Mutating a minibinder against ejaculatory bulb-specific protein 3

The target, ejaculatory bulb-specific protein 3: MLFAIFAITFAEEEEKYSSKYDDIDIDEILANPKLRNQYLDCYLGRKPCLTADAKYFKDKFPEAMATKCKKCTDKQVIFFDKAVSWFTENEPENWKKIVETAIRDAQNKEKE

The starting binder, 78 residues long: MSEAEKAMKEAIEEARRRGLTGPSDIHDLVQPVLEKFSKEEIKEVIKYVEEVKKEAEGKDLPDEIMLVLMLLNLVISL

In silico complex, binder last:
């Protein structure tokens, strides 16, 4: 009985992404062209992901977009919102590439 | 056209009418379609949206069409 009650209560609670990398400085990343482009190139698959946080957020970004950040920590909501806003406002062609990559990767995953 | 495709057409027309191009606004318009229809019905909606995209080929692709296509593909891949 206790497991059933706990499982029902726990099943209503949404699991969040790990907070292990919540200490990144998204404003510093976006303001620095070299750093920003390293993250962008990692996401687009043009270059290896150089840091664990870049790999982690690359792996979570598609689901975060699909779910309106349902599983994001409060800091991660801010991270993705700032990143999306920055690219849509400042580099719309790169924003289109980010979207196209998400489409392509999702279609490839469906084929597996 | 299926009920799912008709619902998606109406959502796209609403986005265009309101000039909505942001990911959050587009997600809000698409969410009722995602919640109401099965994964298999959503796969047919993807084909419909791909045809809408094809009609825009050779022009700048409208942001709402790209975002709709992204959201549909992401959801069915989860």
């Amino acid at each position: 009985m206790l497991f059933a009650i706990f499982a029902i209560t726990f099943a209503e609670e949404e699991e969040k992404y790990s907070s292990k990398y919540d200490d990144i400085d998204i404003d510093e990343i976006l303001a620095n062209p070299k750093l920003r482009n390293q993250y962008l190139d990692c996401y687009l698959g043009r270059k290896p992901c150089l840091t664990a946080d870049a790999k982690y957020f690359k792996d979570k970004f598609p689901e975060a977009m699909a779910t309106k950040c349902k599983k994001c920590t409060d800091k991660q909501v801010i991270f993705f919102d700032k990143a999306v806003s920055w690219f849509t406002e400042n580099e719309p062609e790169n924003w289109k590439k980010i979207v196209e990559t998400a489409i392509r990767d999702a279609q490839n995953k469906e084929k597996e | 056209m299926s009920e799912a495709e008709k619902a998606m057409k109406e959502a796209i027309e609403e986005a265009r009418r309101r000039g909505l191009t942001g990911p959050s606004d587009i997600h809000d318009l698409v969410q009722p379609v995602l919640e109401k229809f099965s994964k298999e019905e959503i796969k047919e909606v993807i084909k419909y949206v791909e045809e809408v995209k094809k009609e825009a080929e050779g022009k700048d692709l409208p942001d709402e069409i790209m975002l709709v296509l992204m959201l549909l593909n992401l959801v069915i891949s989860l």

The site was mostly helical. Target residues P62, M65, A66, V84, W95, V99, A102, I103 and A106 offered nonpolar surface, accompanied by polar T67 and Q107 and charged E63, K68, K96, E100, K109 and E110. The binder met the nonpolar part mainly with helix 4, while helix 2 reached target K68 and helix 3 reached target Q107 and E110.

Each candidate carried binder mutations made on the running best. All structures and binding effects here, however plausible, were computed rather than measured.

The first candidate was M66L+L67A+N73L+S77N, all in helix 4. Originally M66 touched target K96 and V99, L67 touched W95, N73 hydrogen-bonded to Q107, and S77 met A106 and K109. With these mutations in place, predicted binding was far weaker than for the starting design. A67 had no steady contact and L73 could not keep the hydrogen bond, either of which may have hurt.

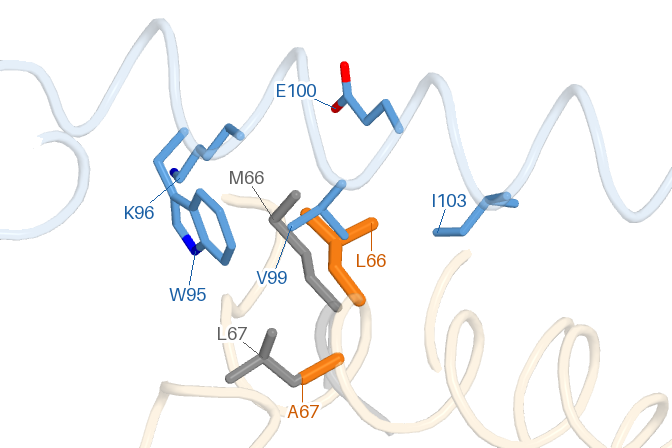
M66L+L67A near target W95, K96 and V99, with old side chains gray, new ones orange and target residues blue. These views use one predicted model apiece and draw its polar contacts as dashes; the description keeps to bonds found in a majority of the models.

In H27Q+L67E, the old histidine had hydrogen-bonded to the backbone of target A66 and rested against K68, while the leucine lay on W95. Predicted binding strength shrank greatly. Q27 bonded to the backbone of target M65 instead, and E67 only grazed W95. A carboxylate probably suited this nonpolar patch poorly.

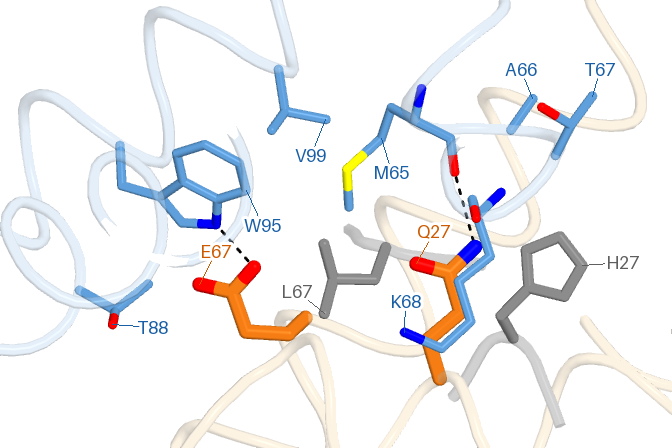
H27Q+L67E with target M65, A66, K68 and W95.

Next came E50R+M66S, replacing a hydrogen-bond partner of target Q107 in helix 3 and the methionine on target K96 and V99. The predicted outcome was a steep decline. The binder could not be placed reliably, so lost nonpolar bulk and reversed charge were only possible causes.

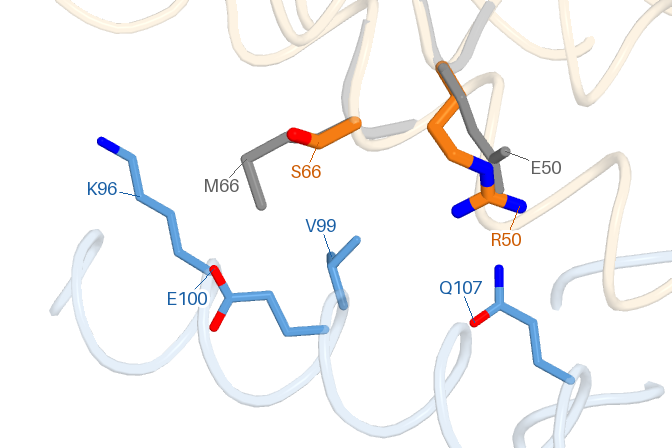
E50R+M66S laid onto the earlier pose, near target K96, V99 and Q107.

D28H+K39D altered the salt-bridge partners of target K68 and E110, respectively. The binder was now expected to bind far less readily, and its position was uncertain. Histidine lacks the negative charge that complements lysine, and aspartate could have repelled the glutamate.

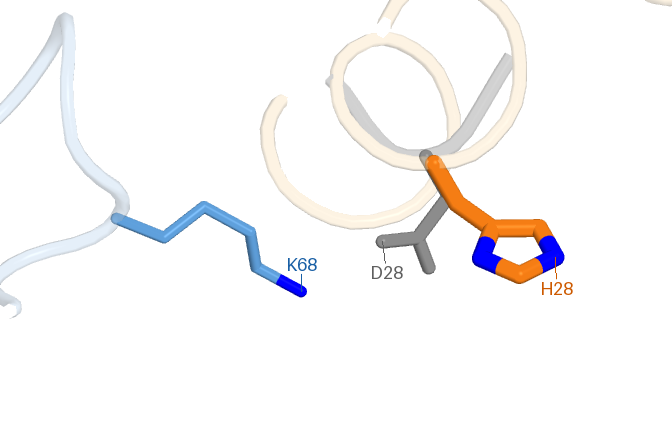
D28H laid onto the earlier pose beside target K68.

V52K+M66L changed a helix 3 valine with no lasting target contact and the methionine on target K96 and V99. Predicted binding rose, and this became the running best. L66 kept those neighbours and added target E100 and I103, while K52 stayed unengaged. The branched leucine plausibly fitted better, although neither mutation was tested alone. M66L had also been in the first candidate, where its companions may have masked a benefit.

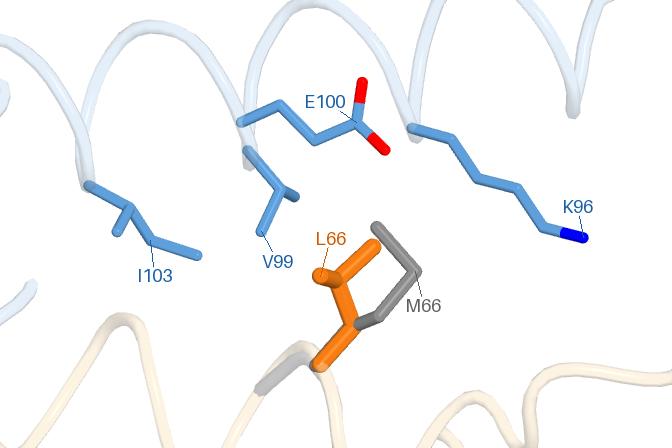
M66L among target K96, V99, E100 and I103.

N73S+L74M+S77N+L78N reworked the binder's C-terminal end, where the old residues touched target Q107, P62, A106 and E63, respectively. Modelled binding was weaker than for the running best. S73 still bonded to target Q107, M74 added A66 and N77 bonded to the A106 backbone, but N78 scarcely reached E63. Binder L66 and L67 also lost nonpolar contacts, suggesting a looser fit along the helix.

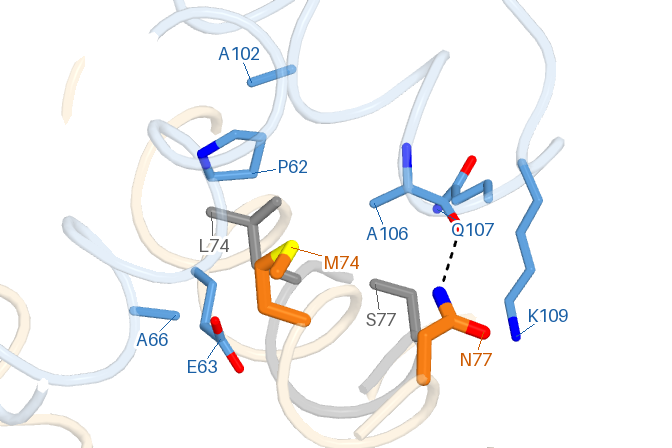
L74M+S77N near target P62, A66 and A106.

In S24T+L69V+V75Y+S77Q, the original residues met target K68, I103, A66 and A106, respectively. Predicted binding strength persisted at about the same level, and the running best was kept. T24 lost the hydrogen bond to target K68, V69 stayed on I103 and Y75 only brushed A66. Meanwhile Q77 bonded to the target A106 backbone and binder K53 paired with target E100, so gains and losses may have cancelled.

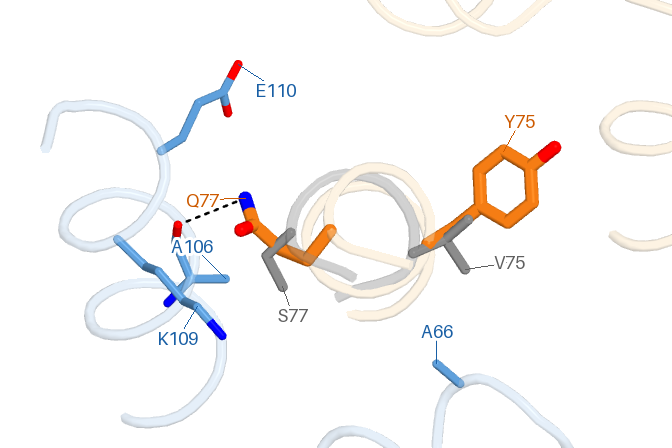
V75Y+S77Q with target A66, A106, K109 and E110.

L67K+L74P replaced the leucines resting on target W95 and P62. The result was a large decline in predicted binding, with no dependable bound arrangement. Proline lacks the backbone amide hydrogen that a helix uses, and lysine brought charge to a nonpolar patch, so both were plausible culprits.

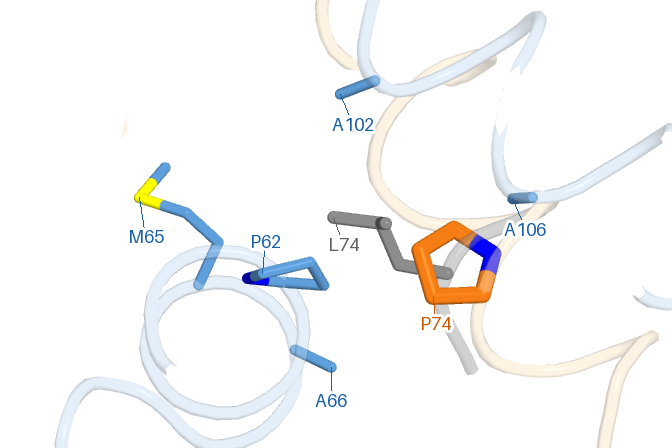
L74P laid onto the earlier pose, near target P62, M65 and A66.

S24A+E50G+M70D+L71F removed the hydrogen-bond partners of target K68 and Q107, the methionine lying across target V99, A102 and I103, and a leucine just brushing target M65. This binder was predicted to bind much less readily, and no trustworthy complex emerged. Burying aspartate is costly, which made M70D a strong suspect, though glycine could also have loosened helix 3.

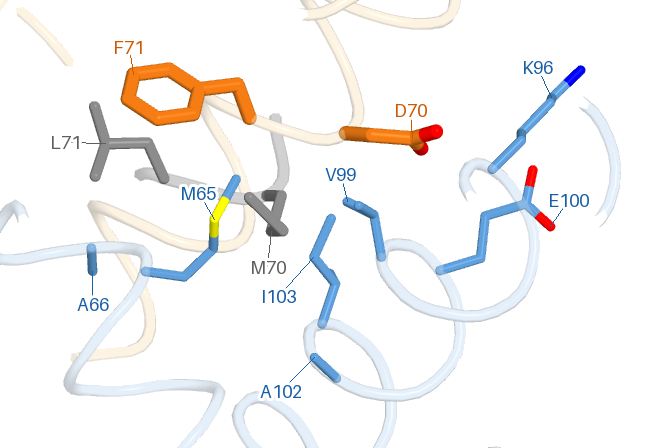
M70D+L71F with target M65, V99, A102 and I103.

S24T+L67M+L71W+L74K changed residues that met target K68, W95, M65 (faintly) and P62, respectively. Predicted binding dropped sharply, and the binder's placement was unresolved. Lysine may have been unwelcome on nonpolar surface, or tryptophan too large for the space.

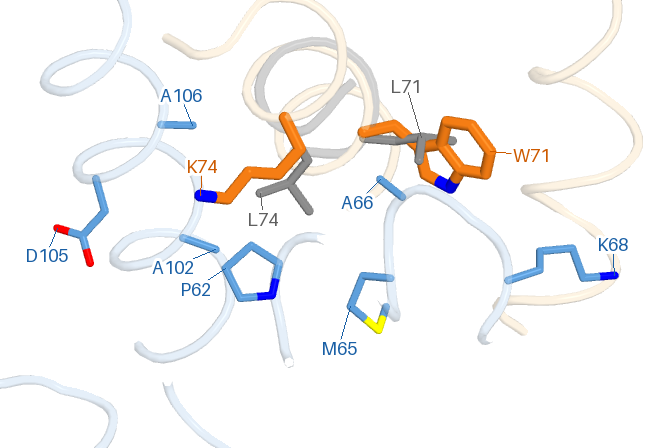
L71W+L74K laid onto the earlier pose, near target P62, M65 and A66.

M70Y+V75Y put aromatic rings where methionine had covered target V99, A102 and I103 and valine had touched A66. With both in place, computed binding was far weaker than for the running best, with no reliable docking. V75Y had been tolerated in another combination, so the rigid ring at 70 was the likelier problem.

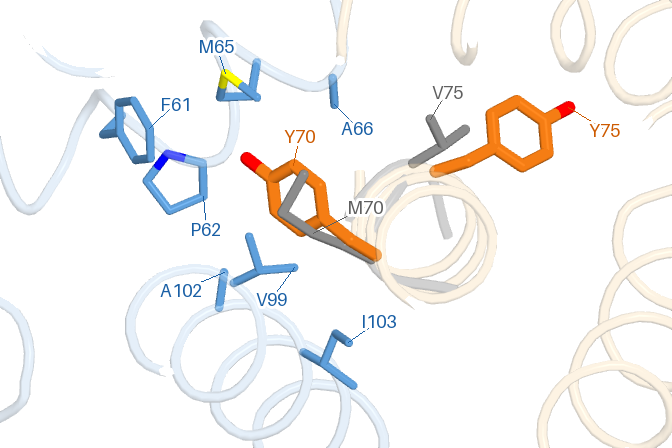
M70Y+V75Y near target A66, V99, A102 and I103.

H27Y+L61V changed the histidine that bonded to the target A66 backbone and touched K68, plus a loop leucine skimming target K96. Predicted binding strength grew, and both mutations were carried forward. Y27 gave up the hydrogen bond but lay against target T67 and K68, and binder L74 regained target A66. V61 remained marginal, so the broader ring probably mattered more. The gain came despite binder D60 now sitting near the like charge of target E93.

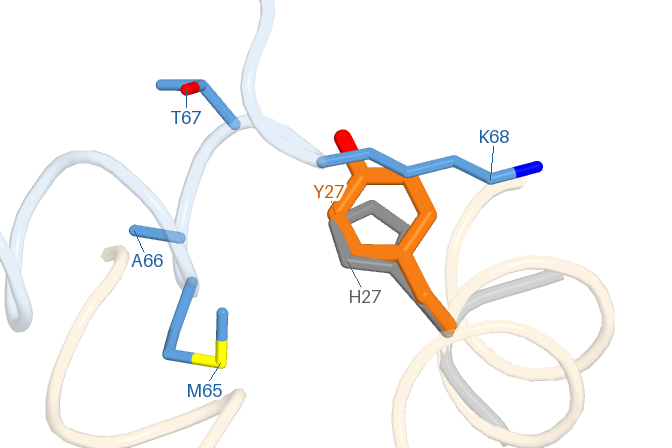
H27Y beside target A66, T67 and K68.

L67A+S77Q shortened the leucine on target W95 and lengthened the serine at target A106 and K109. The predicted outcome was a severe decline. Q77 touched both of the serine's neighbours and bonded to the A106 backbone, whereas A67 lost steady contact. Since S77Q had appeared earlier without net harm, the missing bulk at 67 was the likelier cause.

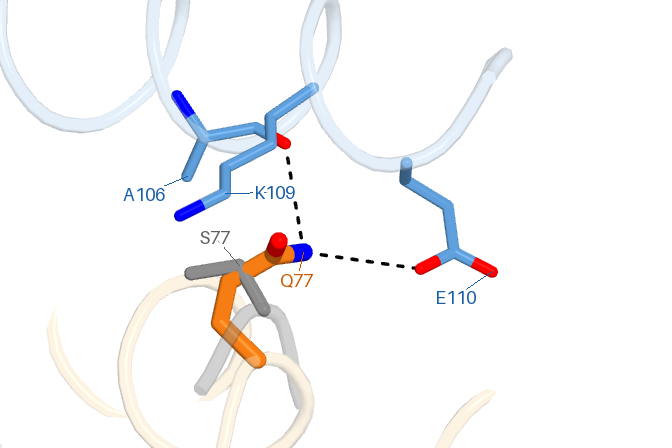
S77Q with target A106, K109 and E110.

In D60E+L71M+L74I+S77Q, the old loop aspartate sat near target E93, L71 grazed M65, L74 touched P62, M65 and A66, and S77 met A106 and K109. The binder was now expected to bind more readily and became the running best. E60 formed a salt bridge with target K96, which also engaged binder D63 and the V61 backbone. M71 reached target A66, I74 held P62 and A66, and Q77 bonded to the A106 backbone while touching E110. Glutamate's extra reach may have helped, but the credit belonged to the whole set.

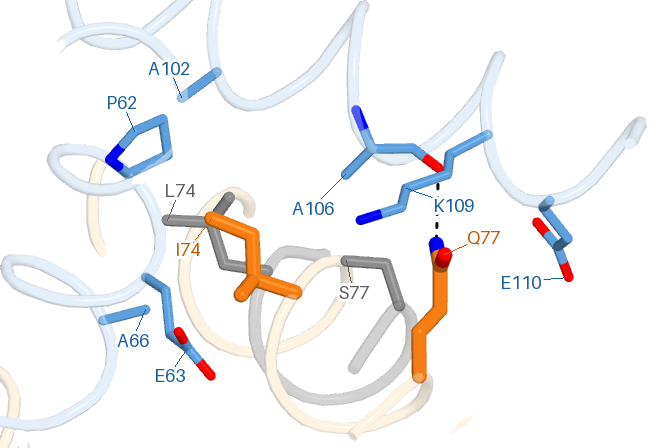
L74I+S77Q near target P62, A66, A106 and E110.

P23L+I74L replaced the helix 2 proline nestled against target V84 and W95, and the isoleucine on target P62 and A66. Predicted binding dropped steeply. L23 touched target M65 instead, while L74 covered P62, M65 and A66. Leucine at 74 had served in earlier running bests, so losing the compact proline probably cost more.

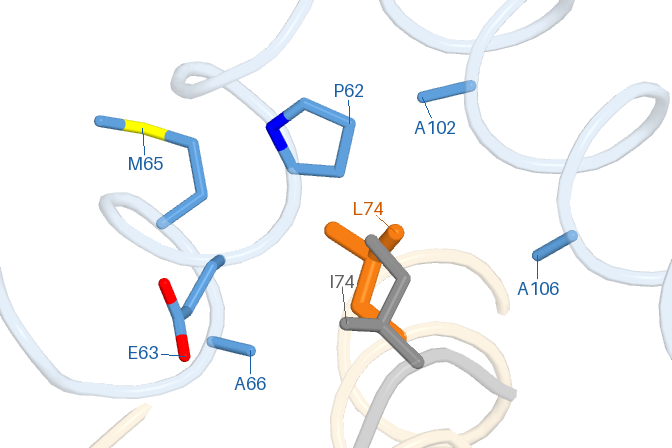
I74L with target P62, M65 and A66.

Y27K+E50F exchanged the tyrosine lying along target A66, T67 and K68, and the glutamate bonded to target Q107. Predicted binding was far weaker than for the running best, and no convincing complex remained to explain it. K27 might have repelled target K68, and phenylalanine could not supply the hydrogen bond.

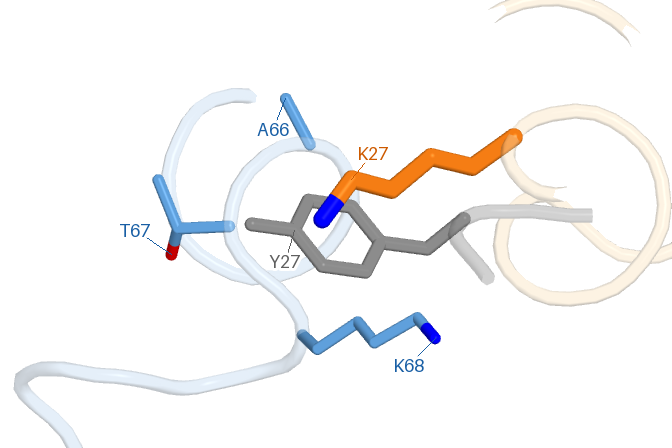
Y27K laid onto the earlier pose, beside target A66, T67 and K68.

The best design overall carried H27Y+V52K+D60E+L61V+M66L+L71M+L74I+S77Q. Its interface was modelled with confidence, and its predicted binding was far better than at the start.

Its sequence: MSEAEKAMKEAIEEARRRGLTGPSDIYDLVQPVLEKFSKEEIKEVIKYVEEKKKEAEGKEVPDEILLVLMMLNIVIQL

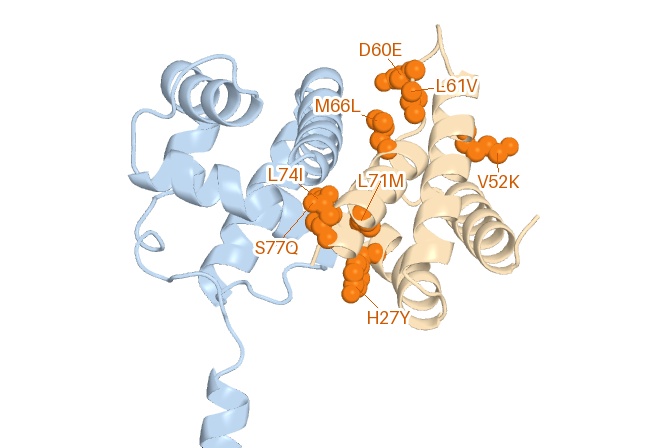
The final complex, with the target pale blue, the binder pale orange and side chains that differ from the start as orange spheres.

The predictions favored a nonpolar face on binder helix 4: leucine at 66 against target K96 and E100, leucine at 67 near W95 and V99, methionine at 70 spanning M65, A66, V99, A102 and I103, and isoleucine or leucine at 74 on P62 and A66. In helix 2 they favored proline at 23 against target V84 and W95, and tyrosine at 27 along T67 and K68.

Around that core, they favored acidic binder residues facing target lysines, with D28 at K68 and both E60 and D63 at K96, and hydrogen bonds from binder E50 to target Q107 and from Q77 to the A106 backbone. They argued against charge at binder positions 67, 70 or 74, small side chains at 66 or 67, a bulky ring at 70, proline within helix 4, and like charges facing each other. Because the mutations always came in groups, each of these preferences remained an inference.